Engineer: The target is large ribosomal subunit protein uL23 from Katanobacteria. Where does our antibody Fv meet it?

Analyst: At a largely hydrophobic helix end and the loops nearby, flanked by charged side chains. Every structure and binding effect here is a computed estimate, presumably reasonable but never measured.

Engineer: The target sequence is: MNTTREVILKPMMTEKTAKVTDKGVYAFSVATWANAQQIKEAVFALFGVKAINVHTIMTKGEIKRSPKSRQLFKKPNSKKAYVTIEKGKKIDIFESLKG

The starting Fv, numbered sequentially along each chain, is: VH: QVQLQQSGPELVRPGVSVKISCKGSGYFDTDYFIHWVKQSHAESLEWIGVIDLEDGYTNYNQKFKDKATMTVDISSSTAYLELARLTSEDSAIYYCARTRRGSPIFRYWGQGTLVTVSS VL: DIVMTQTPKFLLVSAGDKVTITCKASQSFISAVTWYQQKPGQSPKLLIYYIDIRHAGVPDRFTGSGYGTDFTFTISTVQAEDLAVYFCQQHLPFSSTFGGGTKVEIK

Predicted complex (target, then binder):
Amino acid sequence: MNTTREVILKPMMTEKTAKVTDKGVYAFSVATWANAQQIKEAVFALFGVKAINVHTIMTKGEIKRSPKSRQLFKKPNSKKAYVTIEKGKKIDIFESLKG
Amino acid sequence: QVQLQQSGPELVRPGVSVKISCKGSGYFDTDYFIHWVKQSHAESLEWIGVIDLEDGYTNYNQKFKDKATMTVDISSSTAYLELARLTSEDSAIYYCARTRRGSPIFRYWGQGTLVTVSS
Amino acid sequence: DIVMTQTPKFLLVSAGDKVTITCKASQSFISAVTWYQQKPGQSPKLLIYYIDIRHAGVPDRFTGSGYGTDFTFTISTVQAEDLAVYFCQQHLPFSSTFGGGTKVEIK
Repeated sequence: MNTTREVILKPMMTEKTAKVTDKGVYAFSVATWANAQQIKEAVFALFGVKAINVHTIMTKGEIKRSPKSRQLFKKPNSKKAYVTIEKGKKIDIFESLKG
Repeated sequence: QVQLQQSGPELVRPGVSVKISCKGSGYFDTDYFIHWVKQSHAESLEWIGVIDLEDGYTNYNQKFKDKATMTVDISSSTAYLELARLTSEDSAIYYCARTRRGSPIFRYWGQGTLVTVSS
Repeated sequence: DIVMTQTPKFLLVSAGDKVTITCKASQSFISAVTWYQQKPGQSPKLLIYYIDIRHAGVPDRFTGSGYGTDFTFTISTVQAEDLAVYFCQQHLPFSSTFGGGTKVEIK
């Protein structure tokens, strides 16, 4: 059973994603099975702020050759979410990294 | 910076109630949460509960549900913890702490209020 | 109901030693783990939050790590001023749980 606490895996903390926080947008790595509503619920559960919009991007895993079996395999897919929160609110984890 | 000033020590008899306060140096923003924490001895911190200053929502640790009542007076920037039917097990230092939406980290703590329940 | 089981309860170490303190959560939980230092007569002081992010002004010798249910706090080279009780905490906006504390003494 997946819980809202397992939906958000980690914040994505880069210079690029830190910059968009000025517009109220926060980037996270999320479970690939998570939909937008589950991500909204998880943001509220973890931070106590309401998400007004969620945009997800799935990144397909690369196909690589296994050195062991000499067979091709596909790396796991990954998913990230850009979460817009209600106006006037902040998620402070990213603010601490800026300053 | 923001300071949380708690009321002074309380020496009380068993069976009565005590109400301790936590006053912010600035006004209480609706983005704030006030948490209460019990410390019975140096190696014991127990979370009592939280009050959301936006709408007054409270959530209590089940252990304290019948012991503690949290309230807030926004106009005076003061949060309160009431402890009912005191016993010697309630003797402790009680802290308030503040978090905010988007930052559920206990960055700001009051100085603590010592409650002593004497026989 | 998340229980944080903190070990050890007590450490007696020499200056310069490495201190390692662990917390085990009763349920898998992402990222909301904080570590505090509390010296006698003082309120708890925030050291590390979200598992591994050091609070401003906290020296480099204090680090955190972990995933899943297993979290670790380390003082790489302990100093005499590090004598304190250390607590882990799992926190959410509407609930929290503390570990049982670790008293660190310097001989």

How do they fit together?

Analyst: I label binder residues VH or VL; unlabelled ones belong to the target. The VL loops cover the stretch from Phe44 to Gly48 and reach Arg5, while the VH loops meet Phe47, Gly48, Lys89 and Asp92.

Engineer: Each round modifies the incumbent, the best design so far. What comes of VL serine 28 to isoleucine, in CDR-L1?

Analyst: It ranks lower, so the starting design stays. The serine only grazes Glu6, and the variant has no reliable pose to interpret. A branched hydrophobic group may be ill suited to this polar edge.

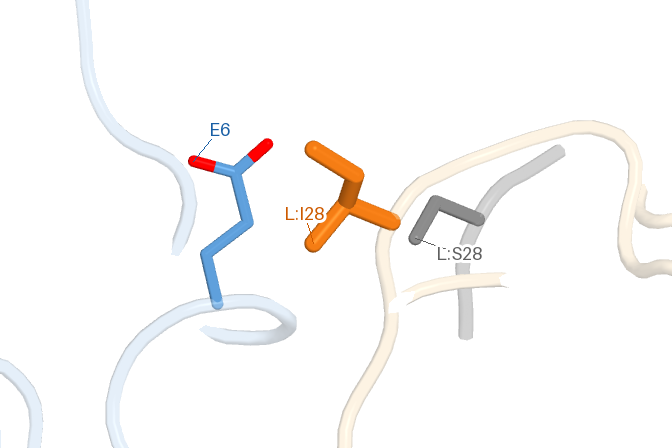
VL serine 28 to isoleucine near target Glu6, with the old side chain gray, the new one orange and target residues blue. Here and below, any dashes link polar atoms that lie close in one sampled model; the text goes by what most predictions agree on, which may be fewer bonds.

Engineer: And VH aspartate 31 to leucine, in CDR-H1?

Analyst: Predicted affinity decreases, and the aspartate stays. It lies against Lys89 and forms a salt bridge, which uncharged leucine cannot do. That is the likely cost, although the variant's placement is uncertain.

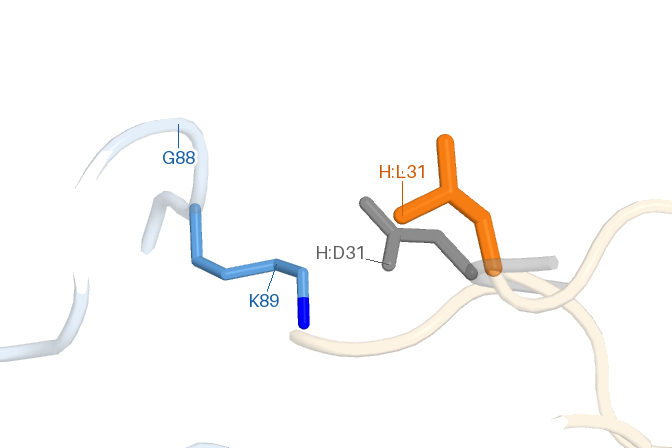
VH aspartate 31 to leucine, with target Gly88 and Lys89.

Engineer: What about VL serine 31 to leucine, in CDR-L1?

Analyst: It ranks far higher and becomes the incumbent. The serine has no consistent contact, whereas leucine rests on Leu46. Covering that hydrophobic side chain apparently outweighs losing VL Ile30's contact with Ile8 and VL Tyr49's hydrogen bond to Ser96.

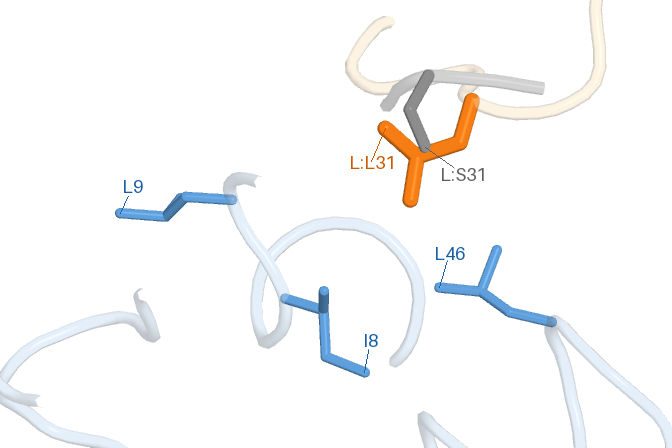
VL serine 31 to leucine, with target Ile8, Leu9 and Leu46.

Engineer: How does VL proline 93 to alanine fare, in CDR-L3?

Analyst: The predicted effect is positive, and it is carried forward. Proline lies across Ala45 through Gly48 but lacks an amide hydrogen. Alanine has one, and makes a backbone hydrogen bond with Ala45. VL Leu92 also gains contact with Arg5 and Ala45, and VL Phe94 with Gly48, suggesting that the loop settles more closely.

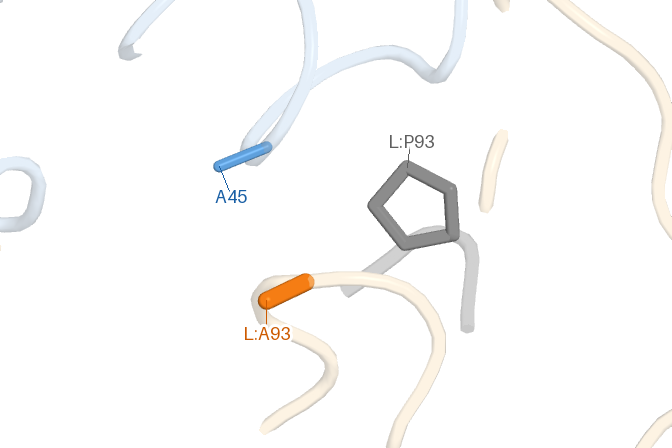
VL proline 93 to alanine near target Ala45, with the designs superimposed.

Engineer: In CDR-H3, what does VH glycine 102 to asparagine do?

Analyst: It gives a far poorer predicted binder and is dropped. The glycine's backbone hydrogen-bonds to the backbones of Phe47 and Asp92. Such a close approach probably leaves little room for a side chain, though no dependable pose confirms this.

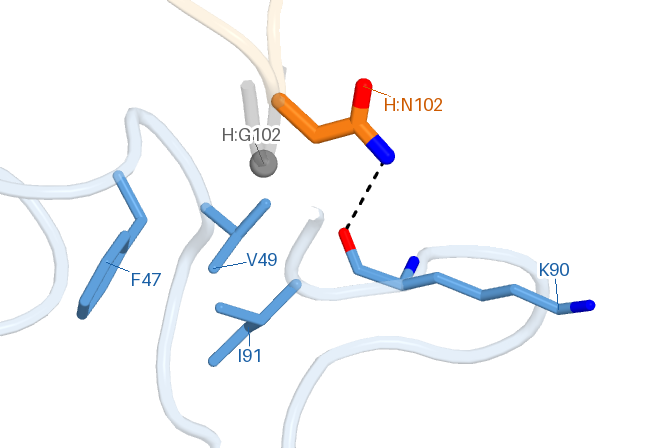
VH glycine 102 to asparagine, with target Phe47, Val49, Lys90 and Ile91.

Engineer: And VH aspartate 31 to tyrosine?

Analyst: That ranks lower than the incumbent. The Lys89 salt bridge disappears and the tyrosine finds no stable partner, although VH Arg101 now touches Lys89. Together with the leucine result, this suggests that the negative charge matters.

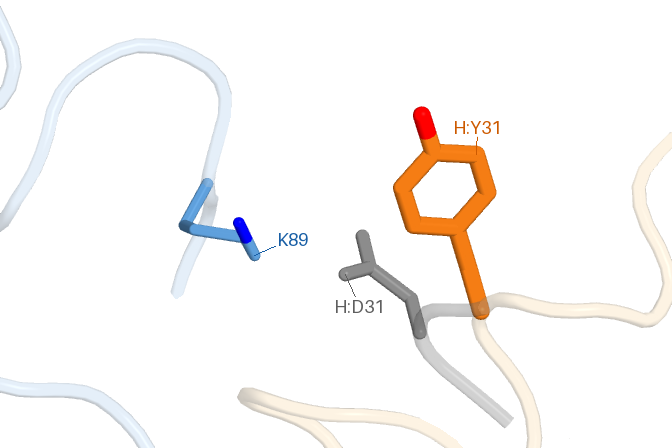
VH aspartate 31 to tyrosine, with target Lys89.

Engineer: This round is VL phenylalanine 94 to valine, in CDR-L3.

Analyst: Predicted affinity is about unchanged, so phenylalanine stays. The ring contacts Phe44 and Gly48; valine contacts Phe44 and Ala45, adding a backbone hydrogen bond to the latter. Elsewhere, VH Phe33 reaches Gly48, and VH Glu54 pairs with Lys50 but approaches the like-charged Glu86. VH Pro104 and VL Tyr50 leave Phe47, and VL Leu92 leaves Ala45. Gains and losses seem to cancel.

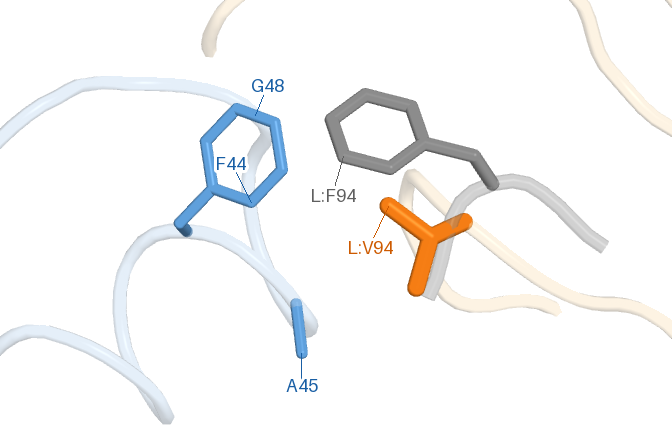
VL phenylalanine 94 to valine, with target Phe44, Ala45 and Gly48.

Engineer: What happens with VH glycine 102 to tyrosine?

Analyst: Predicted affinity decreases sharply, and glycine is retained. The variant cannot be placed with confidence. Presumably the ring keeps the loop too far away for its backbone bonds to Phe47 and Asp92.

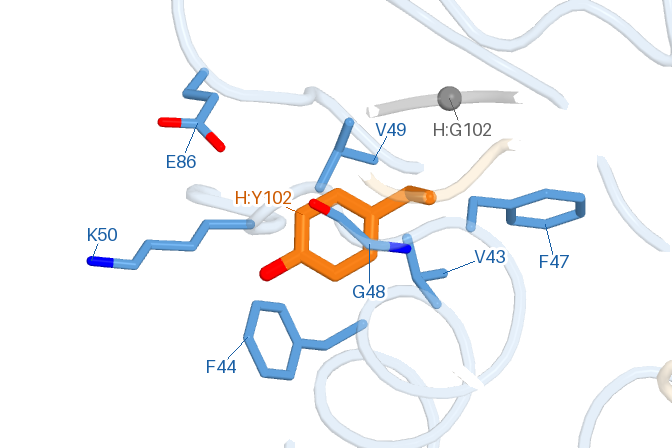
VH glycine 102 to tyrosine near target Phe44, Phe47, Gly48 and Val49, with the designs superimposed.

Engineer: And next door, VH serine 103 to threonine?

Analyst: The predicted effect is negative, so serine stays. It sits against Asp92 and hydrogen-bonds to it, while threonine merely brushes Asp92 and Phe47. VH Arg107 loses its Asp92 salt bridge, and VL Tyr50 loses its Asp92 hydrogen bond and Phe47 contact. One added methyl appears to unsettle a whole network.

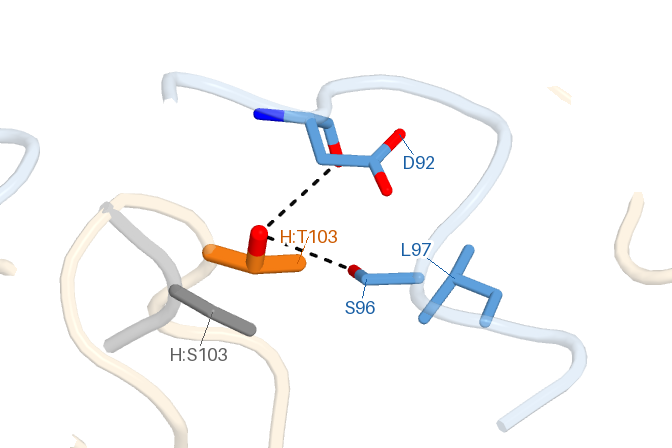
VH serine 103 to threonine, with target Asp92, Ser96 and Leu97.

Engineer: Back in CDR-L1, how about VL phenylalanine 29 to tyrosine?

Analyst: This is a better predicted binder and the new incumbent. Phenylalanine leans on Arg5, whereas tyrosine lies against Glu6 and Leu9. A ring with a polar tip may suit that mixed surface, though no hydrogen bond appears for the hydroxyl.

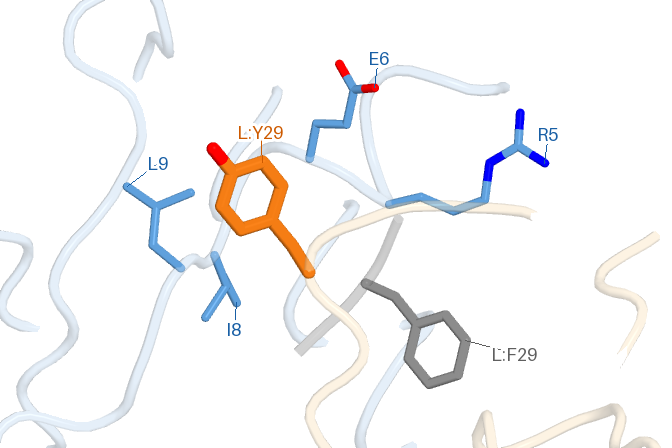
VL phenylalanine 29 to tyrosine near target Arg5, Glu6, Ile8 and Leu9, with the designs superimposed.

Engineer: What of VH arginine 107 to asparagine, in CDR-H3?

Analyst: It ranks lower and is set aside. Arginine forms a salt bridge with Asp92, while the shorter, neutral asparagine makes no lasting contact. VH Arg101 also ends up near the similarly positive Lys89, which may add repulsion.

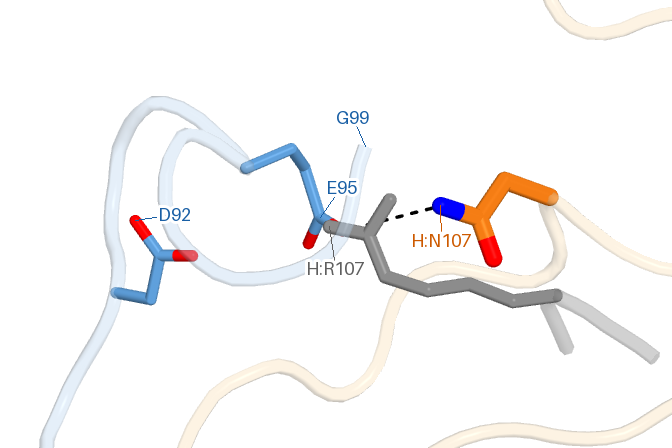
VH arginine 107 to asparagine, with target Asp92, Glu95 and Gly99.

Engineer: VH glycine 102 to tyrosine comes up again, now alongside VL Tyr29. What is the result?

Analyst: It again ranks far lower, leaving the incumbent in place. There is still no trustworthy pose, and the VL substitution seemingly does nothing to make room where the glycine meets Phe47 and Asp92.

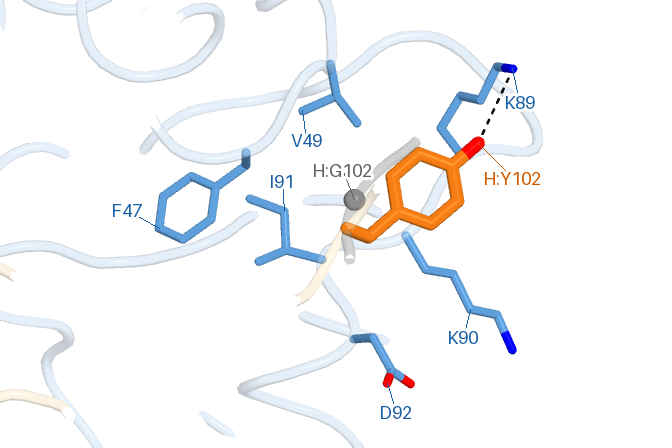
VH glycine 102 to tyrosine, with target Phe47, Val49 and Lys89 through Asp92.

Engineer: And VL glutamine 27 to histidine, in CDR-L1?

Analyst: The predicted effect is roughly neutral, so glutamine remains. Both residues lie against Arg5 and hydrogen-bond to it. Histidine's ring can accept a hydrogen bond much as glutamine's amide does, which plausibly explains the tie.

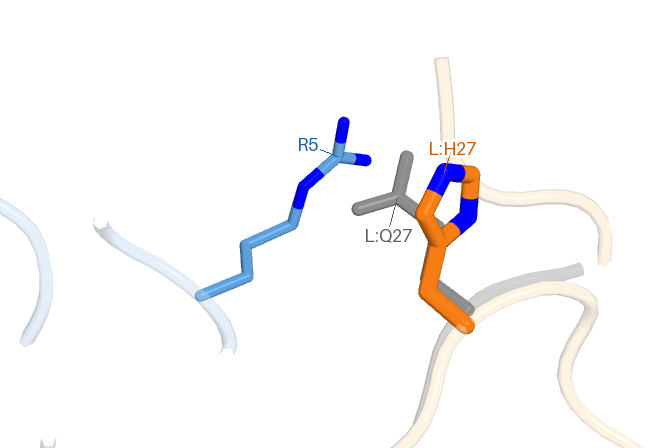
VL glutamine 27 to histidine, with target Arg5.

Engineer: How does VH serine 103 to arginine compare?

Analyst: Predicted affinity decreases, and it is not kept. Arginine replaces serine's hydrogen bond to Asp92 with a salt bridge, touches Glu95 and bonds to the backbones of Leu97 and Gly99. However, VH Arg107 and VL Tyr50 both lose hold of Asp92, and VH Arg101 nears Lys89. As with threonine, a larger residue seems to cost its neighbours more than it adds.

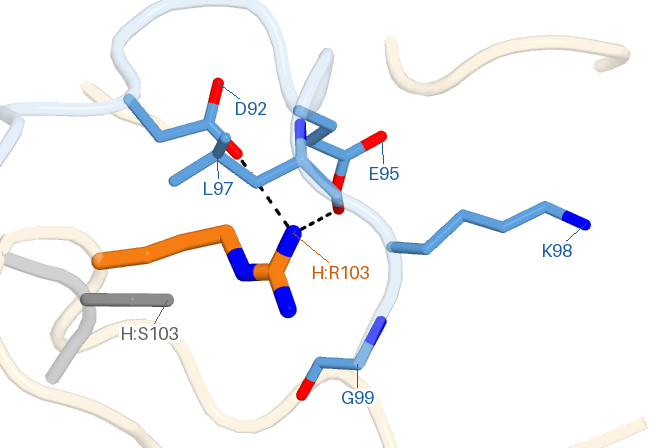
VH serine 103 to arginine, with target Asp92, Glu95, Leu97 and Gly99.

Engineer: What about VL leucine 31 to proline?

Analyst: It is a poorer predicted binder, so leucine stays. Proline keeps the Leu46 contact and adds Pro11, while VL Tyr50 no longer rests on Asp92 and VH Arg101 approaches Lys89. These contacts don't clearly explain the result; proline's rigid backbone may contribute.

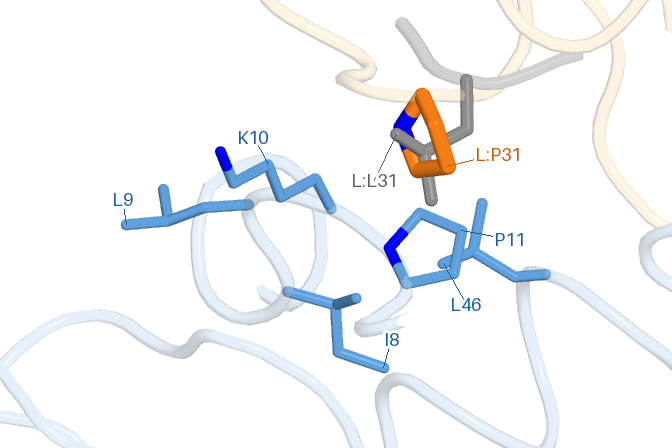
VL leucine 31 to proline, with target Ile8 through Pro11 and Leu46.

Engineer: And VL phenylalanine 94 to methionine?

Analyst: The incumbent holds, as this ranks lower. Methionine keeps Phe44 but loses Gly48, while VL Leu31 picks up Pro11. Valine also gives up Gly48, but gains a backbone bond to Ala45, a possible compensation that methionine lacks.

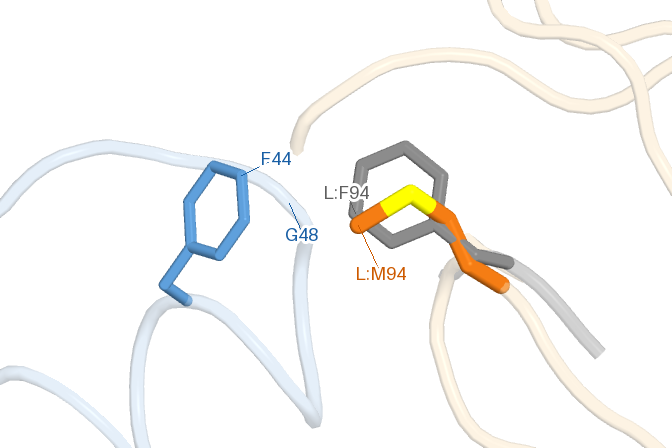
VL phenylalanine 94 to methionine, with target Phe44 and Gly48.

Engineer: In CDR-H3, what follows from VH arginine 101 to glutamine?

Analyst: The predicted effect is negative, and arginine remains. Both touch Gly48, but glutamine hydrogen-bonds to Lys89 instead of the Gly48 backbone. VH Asp31 loses its Lys89 salt bridge, and VL Tyr50 its packing against Asp92. The new bond probably fails to repay those losses.

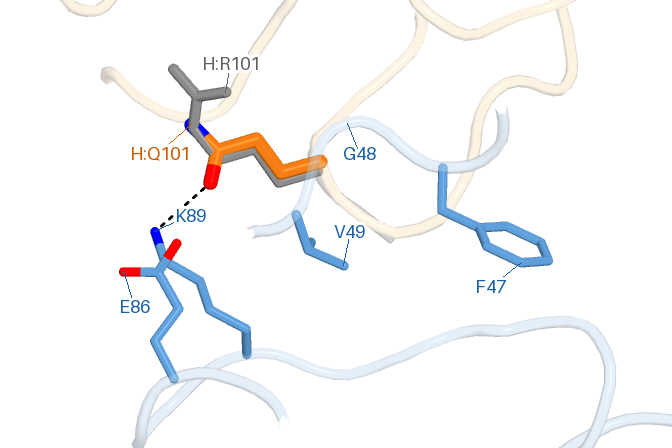
VH arginine 101 to glutamine, with target Gly48, Glu86 and Lys89.

Engineer: And VL phenylalanine 94 to aspartate?

Analyst: Predicted affinity decreases, so phenylalanine is kept. Aspartate holds neither Phe44 nor Gly48, and VH Arg101 loses its Gly48 hydrogen bond. New contacts elsewhere, including VL Gln90 bonding to Arg5, apparently cannot offset putting a charge at a nonpolar patch.

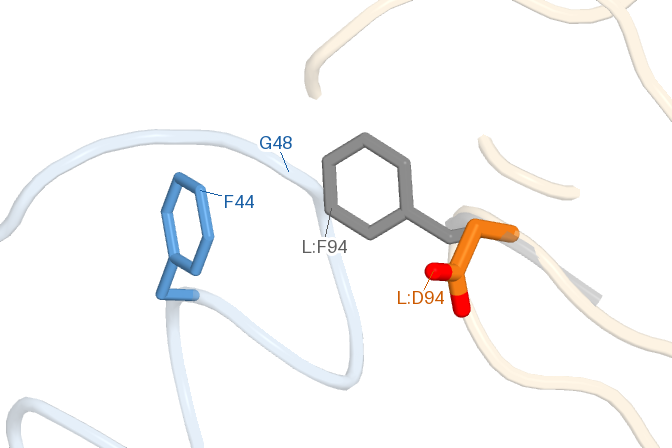
VL phenylalanine 94 to aspartate, with target Phe44 and Gly48.

Engineer: Which design is best overall?

Analyst: The one combining VL serine 31 to leucine, VL proline 93 to alanine and VL phenylalanine 29 to tyrosine. It ranks far higher than the start, with moderate confidence in its predicted interface. Its sequence is: VH: QVQLQQSGPELVRPGVSVKISCKGSGYFDTDYFIHWVKQSHAESLEWIGVIDLEDGYTNYNQKFKDKATMTVDISSSTAYLELARLTSEDSAIYYCARTRRGSPIFRYWGQGTLVTVSS VL: DIVMTQTPKFLLVSAGDKVTITCKASQSYILAVTWYQQKPGQSPKLLIYYIDIRHAGVPDRFTGSGYGTDFTFTISTVQAEDLAVYFCQQHLAFSSTFGGGTKVEIK

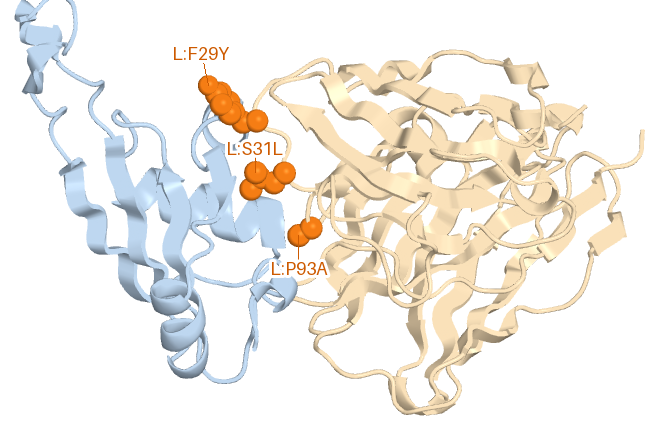
The final complex, with the target pale blue, the binder pale orange and side chains that differ from the start as orange spheres.

Engineer: So what does this target want from a binder?

Analyst: In VL, the predictions favor nonpolar cover for the helix end, with VL Leu31 on Leu46 and VL Phe94 on Phe44 and Gly48. Valine is tolerated at VL 94, but methionine and aspartate fare worse. They also favor VL Ala93, whose backbone bonds to Ala45 and Leu46 in the final design, VL Tyr29 against Glu6 and Leu9, and either glutamine or histidine at VL 27 beside Arg5.

In VH, they favor preserving the polar network: VH Asp31 paired with Lys89, VH Arg101 bonded to the Gly48 backbone, and small VH Ser103 and positive VH Arg107 sharing Asp92 with VL Tyr50. They argue against neutralizing those charges, enlarging VH 103, or placing proline at VL 31 or VL 93. Above all, they favor keeping VH Gly102, where both asparagine and tyrosine bring large losses in predicted affinity.